Biochemist: A phenylalanine sits on a loop at this site on Cas2, the CRISPR-associated endoribonuclease from Pseudomonadota, beside a largely hydrophobic strand.

The target is: MQADEVRFMWLMVFFDLPTRTKPQRRRANRFRQFLKKDGYIMLQFSVYARVCRGQDAVDKHVRRVRTSLPKEGSVRTLQVTDRQYGRMELMLGIAPKTEEIGSSQMVLL

The starting minibinder is: MKIVILIQEGDDQTLITIVIKDKGKKIQIFILIEKLSENTYKITVNIVKFDEKGNSKVSKKTKIVKV

Computed backbone of the complex, before any changes:
């Protein structure tokens, strides 16, 4: 690939953190707040993504996640290209389309 | 034009995801509503757009709403 051009990438962060006890919920919320403050978009409650300009930005943010790891639970990171991120699809379970003029579909969980 | 909307509700936060596809263009909108206190909410809107080359552009806006 063209190594001289700045290439935008996305850093995906997936986690599974315990939330049964009040201290566990507080630690999980602290990690979520760290991700939001560090520029991540919440895609799902346990899936966050950040656009990164170049490999150096990806490497920096991986180090920041490592430094902020919760005491318990698990965290995965995955780097993808801008194109791969853009091809990600939101697929909804089978539910009847709500009746609204204008053809919007809403799924309530 | 197709619009997909997903609402995911938690104890103190709601995430609304809106994906719009129109003639090969795609826009992702993420609206996060967080309860900060009994009468105060934080709303964050992230919009991801894609250009013709597939490069993403992100914009973000945050507002505190008191009731």
């Amino acid at each position: 690939m063209q190594a001289d051009e700045v290439r935008f990438m996305w850093l995906m962060v997936f986690f599974d953190l315990p939330t049964r006890t009040k201290p566990q919920r507080r630690r999980a919320n602290r990690f979520r707040q760290f991700l939001k403050k560090d520029g991540y978009i919440m895609l799902q409650f346990s899936v966050y993504a950040r656009v990164c300009r170049g490999q150096d930005a990806v490497d920096k943010h991986v180090r920041r996640v490592r430094t902020s790891l919760p005491k318990e639970g698990s965290v995965r990171t995955l780097q993808v290209t801008d194109r791969q991120y853009g091809r990600m699809e939101l697929m909804l379970g089978i539910a009847p389309k709500t009746e609204e003029i204008g053809s919007s579909q809403m799924v309530l969980l | 034009m197709k619009i997909v909307i997903l609402i995911q509700e938690g104890d103190d936060q709601t995430l609304i995801t809106i994906v719009i596809k129109d003639k090969g263009k795609k826009i992702q909108i993420f609206i996060l509503i967080e309860k900060l206190s009994e009468n105060t909410y934080k709303i964050t809107v992230n919009i991801v757009k894609f250009d013709e080359k597939g490069n993403s552009k992100v914009s973000k806006k945050t507002k505190i709403v008191k009731v």

How do they meet?

Structural biologist: The binder lays five strands against the target. Every structure and outcome here is a computed prediction, untested by experiment. Edited positions are always the binder's, and the residues they touch are the target's. The parent is the best design so far.

Biochemist: Design 1 changes Q to M at position 13, F to I at 50, G to L at 54 and T to I at 62. Q13, on strand 2, touches target F45, and F50, on strand 4, meets Y85 and G86. On strand 5, G54 grazes D82 and R83, while T62 has no steady partner. Does it bind more tightly than the start?

Structural biologist: Yes, it is predicted to, and it becomes the parent. M13 reaches R32, M42 and F45, and L54 lies against R83, G86 and R87. I50 keeps the same partners, I62 still has none, and binder L15 loses L43. Added hydrophobic packing may explain the gain, but no edit is isolated.

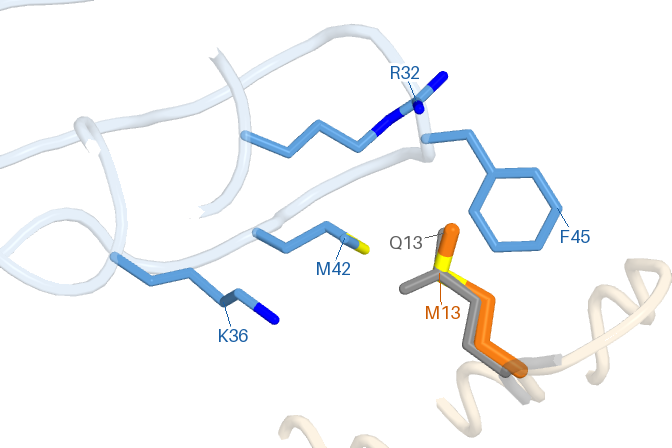
Q to M at position 13, old side chain gray and new orange, with target R32, M42 and F45 in blue. In every panel, a dashed line is a polar contact in that particular model; only those that persist from model to model count as bonds in the text.

Biochemist: Would N to R at position 46, where strand 4 rests on I41, and L to G at 54, beside R83, G86 and R87, tighten or loosen the grip?

Structural biologist: Loosen it greatly, by prediction, with no reliable pose. Arginine may be too long and charged to sit against I41, though the leucine is lost too.

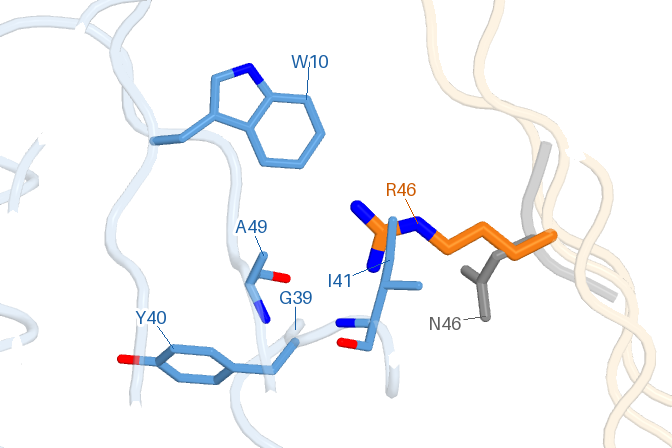
N to R at position 46, overlaid on the parent's pose near target W10 and I41.

Biochemist: Next come Q to E at position 8, M to Y at 13, L to Y at 15 and L to G at 54. Q8, on strand 1, shares F45 with M13; L15, on strand 2, touches M42 and Q44. I'm curious whether the target is held more firmly.

Structural biologist: No, far less firmly in the prediction. Y15 packs against M42 and L43 and hydrogen-bonds to their backbone, but Y13 keeps only F45, and E8 and G54 hardly reach the target. The new bonds may not repay the lost packing.

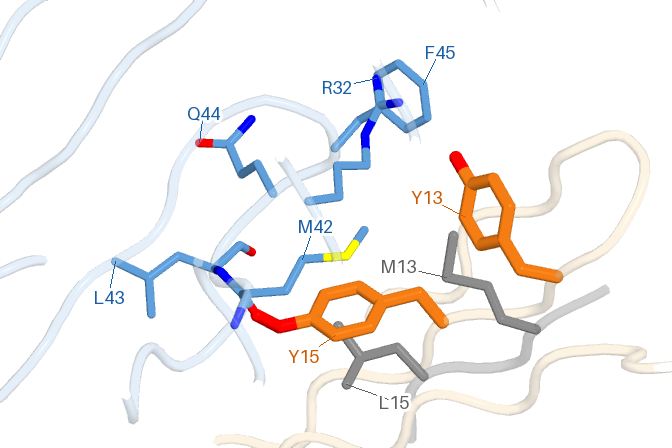
L to Y at position 15 and M to Y at 13, with target M42, L43 and F45.

Biochemist: Take Q to E at position 8 and L to G at 54 again, with L to F at 15 and E to K at 9, which brushes F45. An improvement or a liability?

Structural biologist: A predicted liability. E8 keeps F45 and hydrogen-bonds to S104, K9 skims F45 and Q105, and binder T17 gains L90, while G54 gives up the leucine's packing. F15 trades Q44 for L43, so a ring may fit awkwardly here.

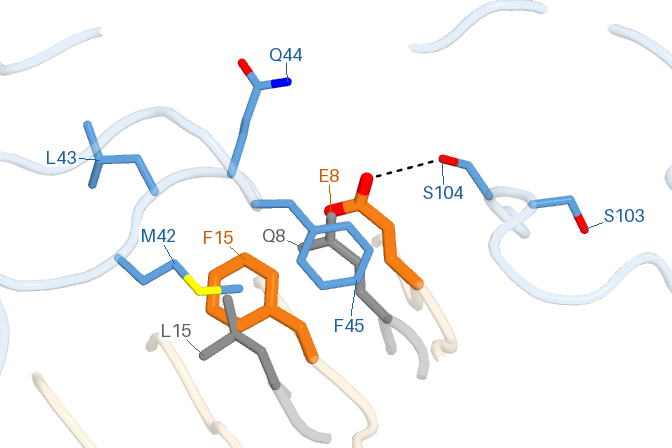
L to F at position 15 and Q to E at 8, with target M42, L43, F45 and S104.

Biochemist: Design 5 has L to A at position 15, F to W at 30, L to M at 54 and N to L at 55. F30, on strand 3, covers I41 and L43; N55 grazes D82. Does it bind more tightly?

Structural biologist: No; predicted binding is far weaker, and its placement is uncertain. Shrinking one side chain and enlarging another could spoil the fit along the target's hydrophobic strand.

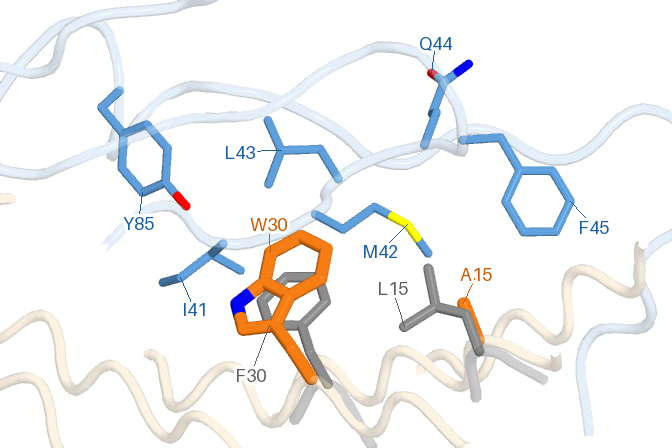
F to W at position 30 and L to A at 15, with target I41, M42 and L43.

Biochemist: What about M to Y at position 13, K to V at 26, L to F at 32 and E to D at 34? Along strand 3, K26 hydrogen-bonds to the backbone of G86 and M88, L32 touches M42, and E34 hydrogen-bonds to Q33 and salt-bridges K36. A tighter or looser grip?

Structural biologist: Much looser, as modelled, and no dependable complex emerges. Valine cannot replace lysine's hydrogen bonds, which is one of several possible causes.

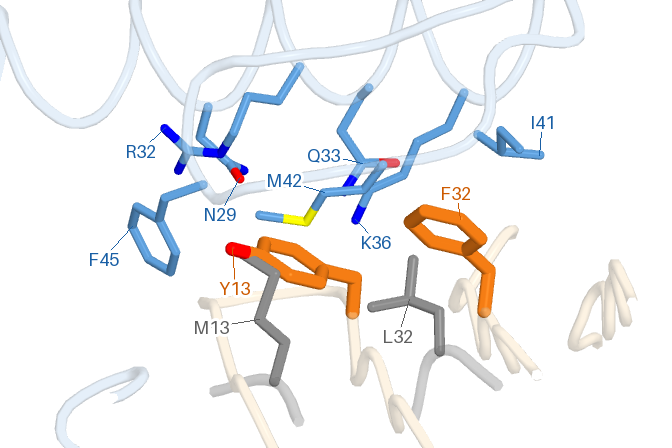
L to F at position 32 and M to Y at 13, with target R32, K36, M42 and F45.

Biochemist: Design 7 changes V to W at position 4, K to S at 26, Q to M at 28 and N to R at 55. V4, on strand 1, meets L90 and L92; Q28, on strand 3, rests on Y85 and hydrogen-bonds to it. Is the hold firmer?

Structural biologist: No, it is expected to be far less firm. W4 keeps only L92, S26 loses steady contact, M28 meets Y85 without the bond, and R55 merely grazes D82. Binder I50 also loses Y85. Missing hydrogen bonds and thinner packing probably both matter.

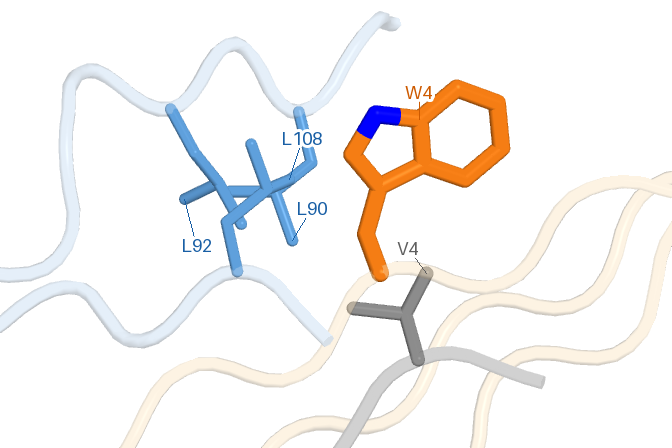
V to W at position 4, with target L90, L92 and L108.

Biochemist: Consider V to Q at position 4, E to K at 34, N to I at 46 and N to T at 55, whose old partners include L90, K36, I41 and, faintly, D82. Do they improve binding?

Structural biologist: They are a large predicted liability, leaving the pose unresolved. Lysine may be repelled by target K36, and glutamine brings a polar group to a leucine patch.

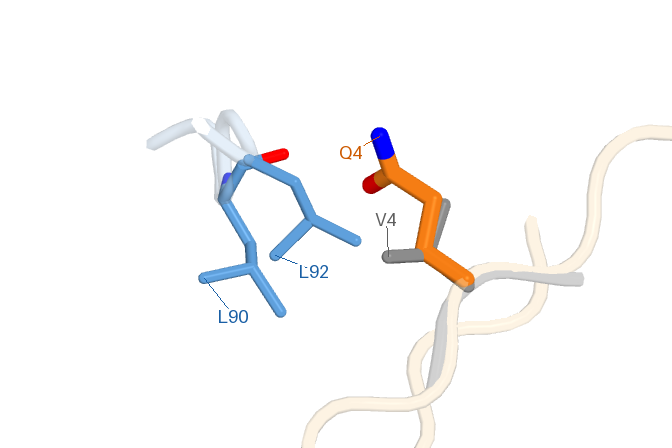
V to Q at position 4, overlaid on the parent's pose near target L90 and L92.

Biochemist: With L to I at position 15, by M42 and Q44, and N to I at 46, by I41, is binding tighter?

Structural biologist: No; computed binding is much weaker, with no trustworthy pose to explain it. Isoleucine branches close to the backbone, which might crowd either spot.

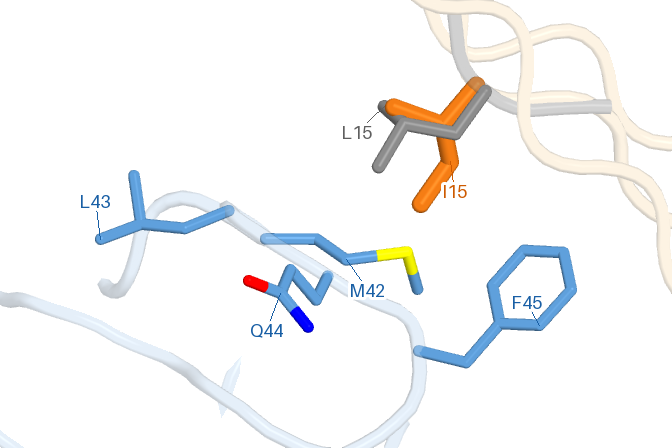
L to I at position 15, overlaid on the parent's pose near target M42 and Q44.

Biochemist: On strand 1, L6 touches L90 and L92, and E9 brushes F45. Would L to I at position 6 and E to D at 9 tighten or loosen the grip?

Structural biologist: Neither, likely, going by the prediction, so the parent stays. I6 keeps both leucines, and D9 only skims F45, G102 and S103. Both edits preserve the chemistry.

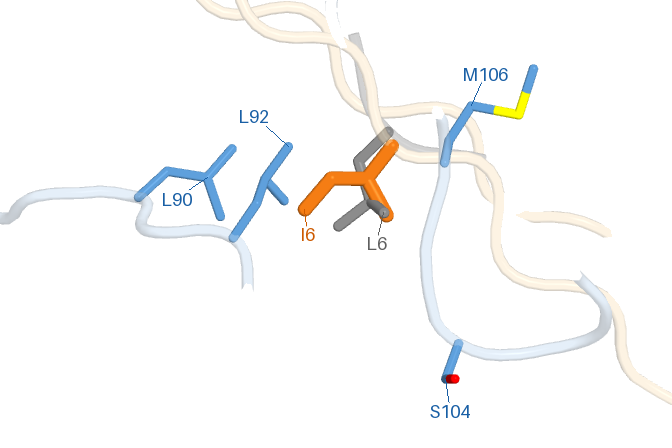
L to I at position 6, with target L90 and L92.

Biochemist: Design 11 has T to W at position 17, Q to V at 28, F to L at 30 and E to Y at 34. T17, on strand 2, lightly touches L43 and L90; the others engage Y85, I41 and K36, among others. I wonder whether it holds more firmly.

Structural biologist: No, far less firmly as computed, without a clear placement. It gives up the side chains that bond to Y85 and K36, and tryptophan may crowd the middle of the interface.

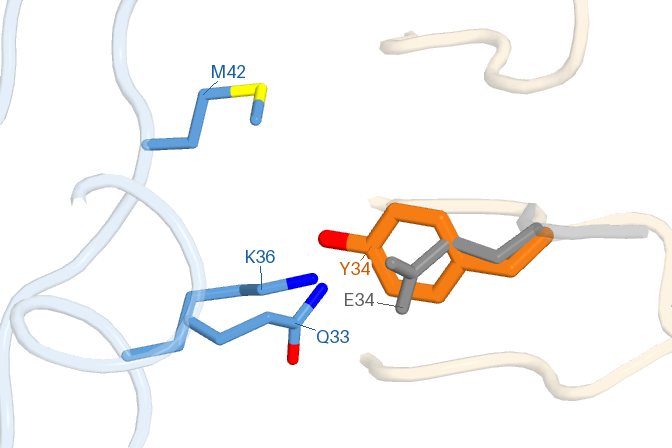
E to Y at position 34, overlaid on the parent's pose near target Q33 and K36.

Biochemist: Are L to W at position 6, against L90 and L92, and E to D at 34, against Q33 and K36, an improvement or a liability?

Structural biologist: Neither; the prediction is neutral, and the parent stays. W6 keeps both leucines and adds Q44, while D34 loses Q33 but retains the K36 salt bridge. Position 6 seems roomy, and charge may suffice at 34, unless a gain and a loss cancel.

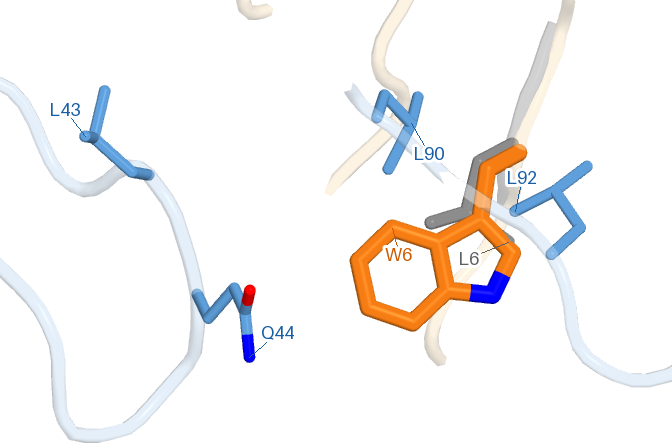
L to W at position 6, with target Q44, L90 and L92.

Biochemist: K21, on strand 2, salt-bridges E89, and K26 bonds to the target backbone. Do K to E at position 21 and K to L at 26 give tighter binding?

Structural biologist: No; modelled binding is far weaker, with no convincing pose. Glutamate probably repels E89, and leucine's side chain cannot donate hydrogen bonds.

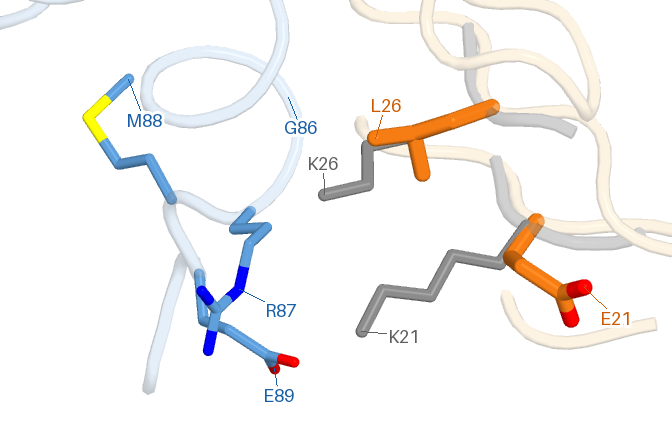
K to L at position 26 and K to E at 21, overlaid on the parent's pose near target G86, M88 and E89.

Biochemist: Would just M to Y at position 13 and L to F at 15, both touching M42, tighten or loosen the grip?

Structural biologist: Loosen it, the prediction says. Y13 keeps F45 but loses R32 and M42, and F15 again swaps Q44 for L43. Flexible aliphatic chains may follow this surface better than rings.

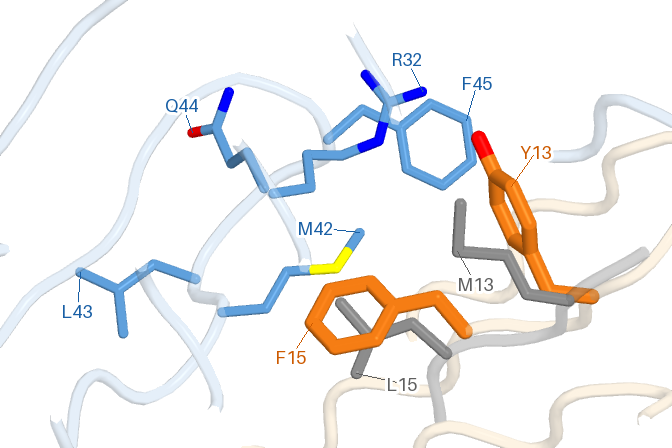
L to F at position 15 and M to Y at 13, with target R32, M42, L43 and F45.

Biochemist: Design 15 pairs D to Y at position 22, on strand 2 without a steady partner, with Q to E at 28, against Y85. Is the target bound more firmly?

Structural biologist: Yes, more firmly by prediction, and this becomes the parent. E28 keeps the packing and hydrogen bond with Y85, Y22 finds no lasting partner, and binder I5 gains L108. A carboxylate may accept tyrosine's hydrogen bond better, but the contacts don't settle which edit helps.

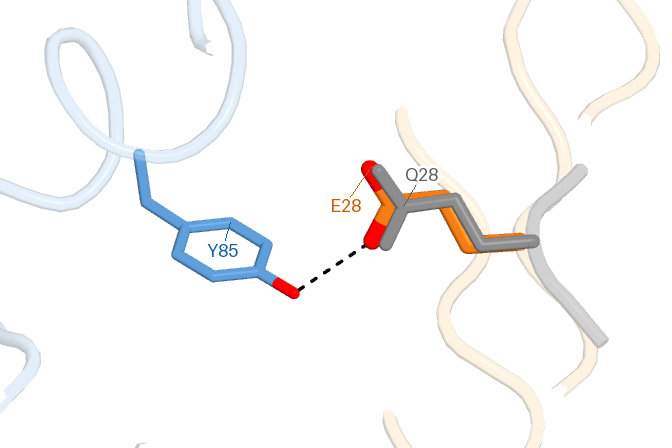
Q to E at position 28, with target Y85.

Biochemist: Now take K to E at position 2, K to P at 21, F to W at 30 and L to V at 54. K2, on strand 1, has no stable contact; the others meet E89, I41 and L43, and the R83 helix. Improvement or liability?

Structural biologist: A severe liability, as modelled, and the pose is uncertain. Proline removes the salt bridge and may distort strand 2, while tryptophan may overfill position 30.

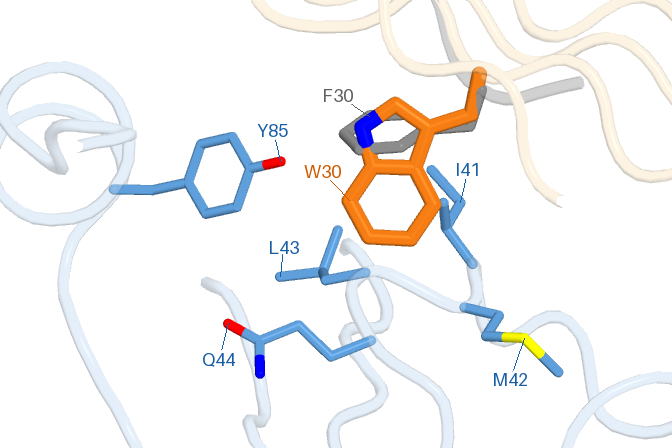
F to W at position 30, overlaid on the parent's pose near target I41, L43 and Y85.

Biochemist: Do Q to F at position 8, beside F45, and L to H at 54, beside R83, G86 and R87, make binding tighter?

Structural biologist: No; it is predicted to be far weaker, with no reliable contacts to read. Phenylalanine could crowd F45, or histidine could sit poorly between the arginines.

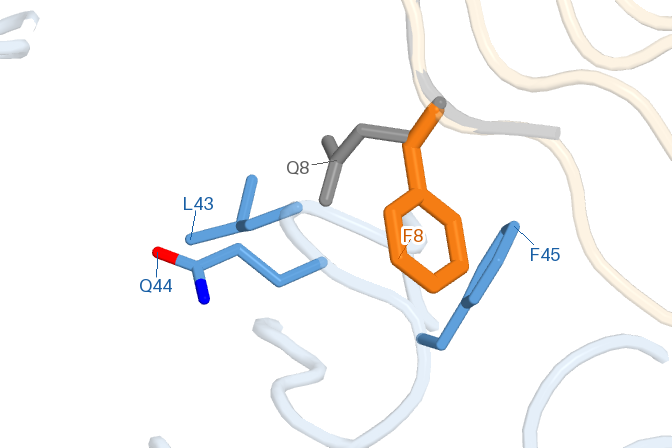
Q to F at position 8, overlaid on the parent's pose near target Q44 and F45.

Biochemist: At those same contacts, would Q to E at position 8 and L to G at 54 tighten or loosen the grip?

Structural biologist: Probably neither; predicted binding is about the same, and the parent stays. E8 still lies against F45, while G54 only grazes D82 and R83. The leucine therefore looks dispensable, which casts suspicion on arginine at 46 in design 2, although the parents differ and E8 could be compensating.

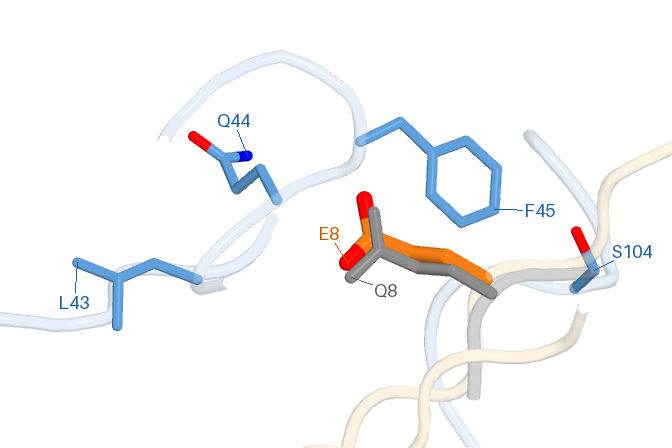
Q to E at position 8, with target F45 and S104.

Biochemist: Which design comes out best?

Structural biologist: Design 15, which carries the edits of design 1 along with its own and is predicted to bind far better than the start.

Its sequence is: MKIVILIQEGDDMTLITIVIKYKGKKIEIFILIEKLSENTYKITVNIVKIDEKLNSKVSKKIKIVKV

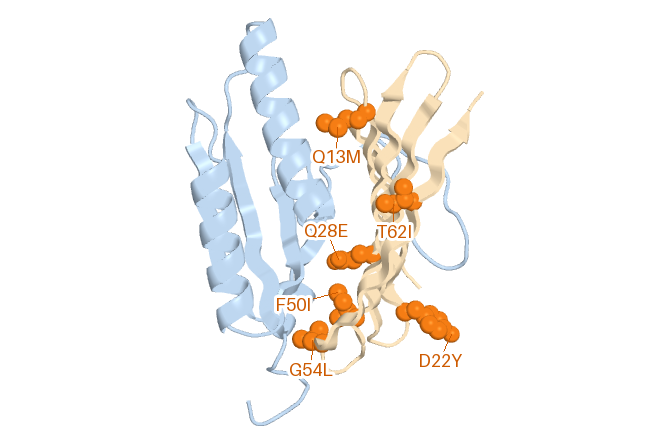
The final complex, target pale blue and binder pale orange, with side chains that differ from the start as orange spheres.

Biochemist: So what does this target want from a binder?

Structural biologist: The predictions favor a closely fitted hydrophobic face: binder M13 and L15 around target M42, F30 over I41 and L43, and V4 by L90 and L92. Binder V48 and V58 cover target W10, though no design varies them. Around that face, they favor an acid at 34 for K36, lysine at 21 for E89, lysine at 26 for the backbone of G86 and M88, a hydrogen-bond acceptor such as glutamate at 28 for Y85, and asparagine at 46 against I41. Position 6 appears to accept hydrophobic side chains of different sizes.

They disfavor rings at 13 and 15, tryptophan at 30, reversed charges at 21 or 34, and loss of the hydrogen bonds at 26 and 28. Because every design combines edits, each preference remains an inference.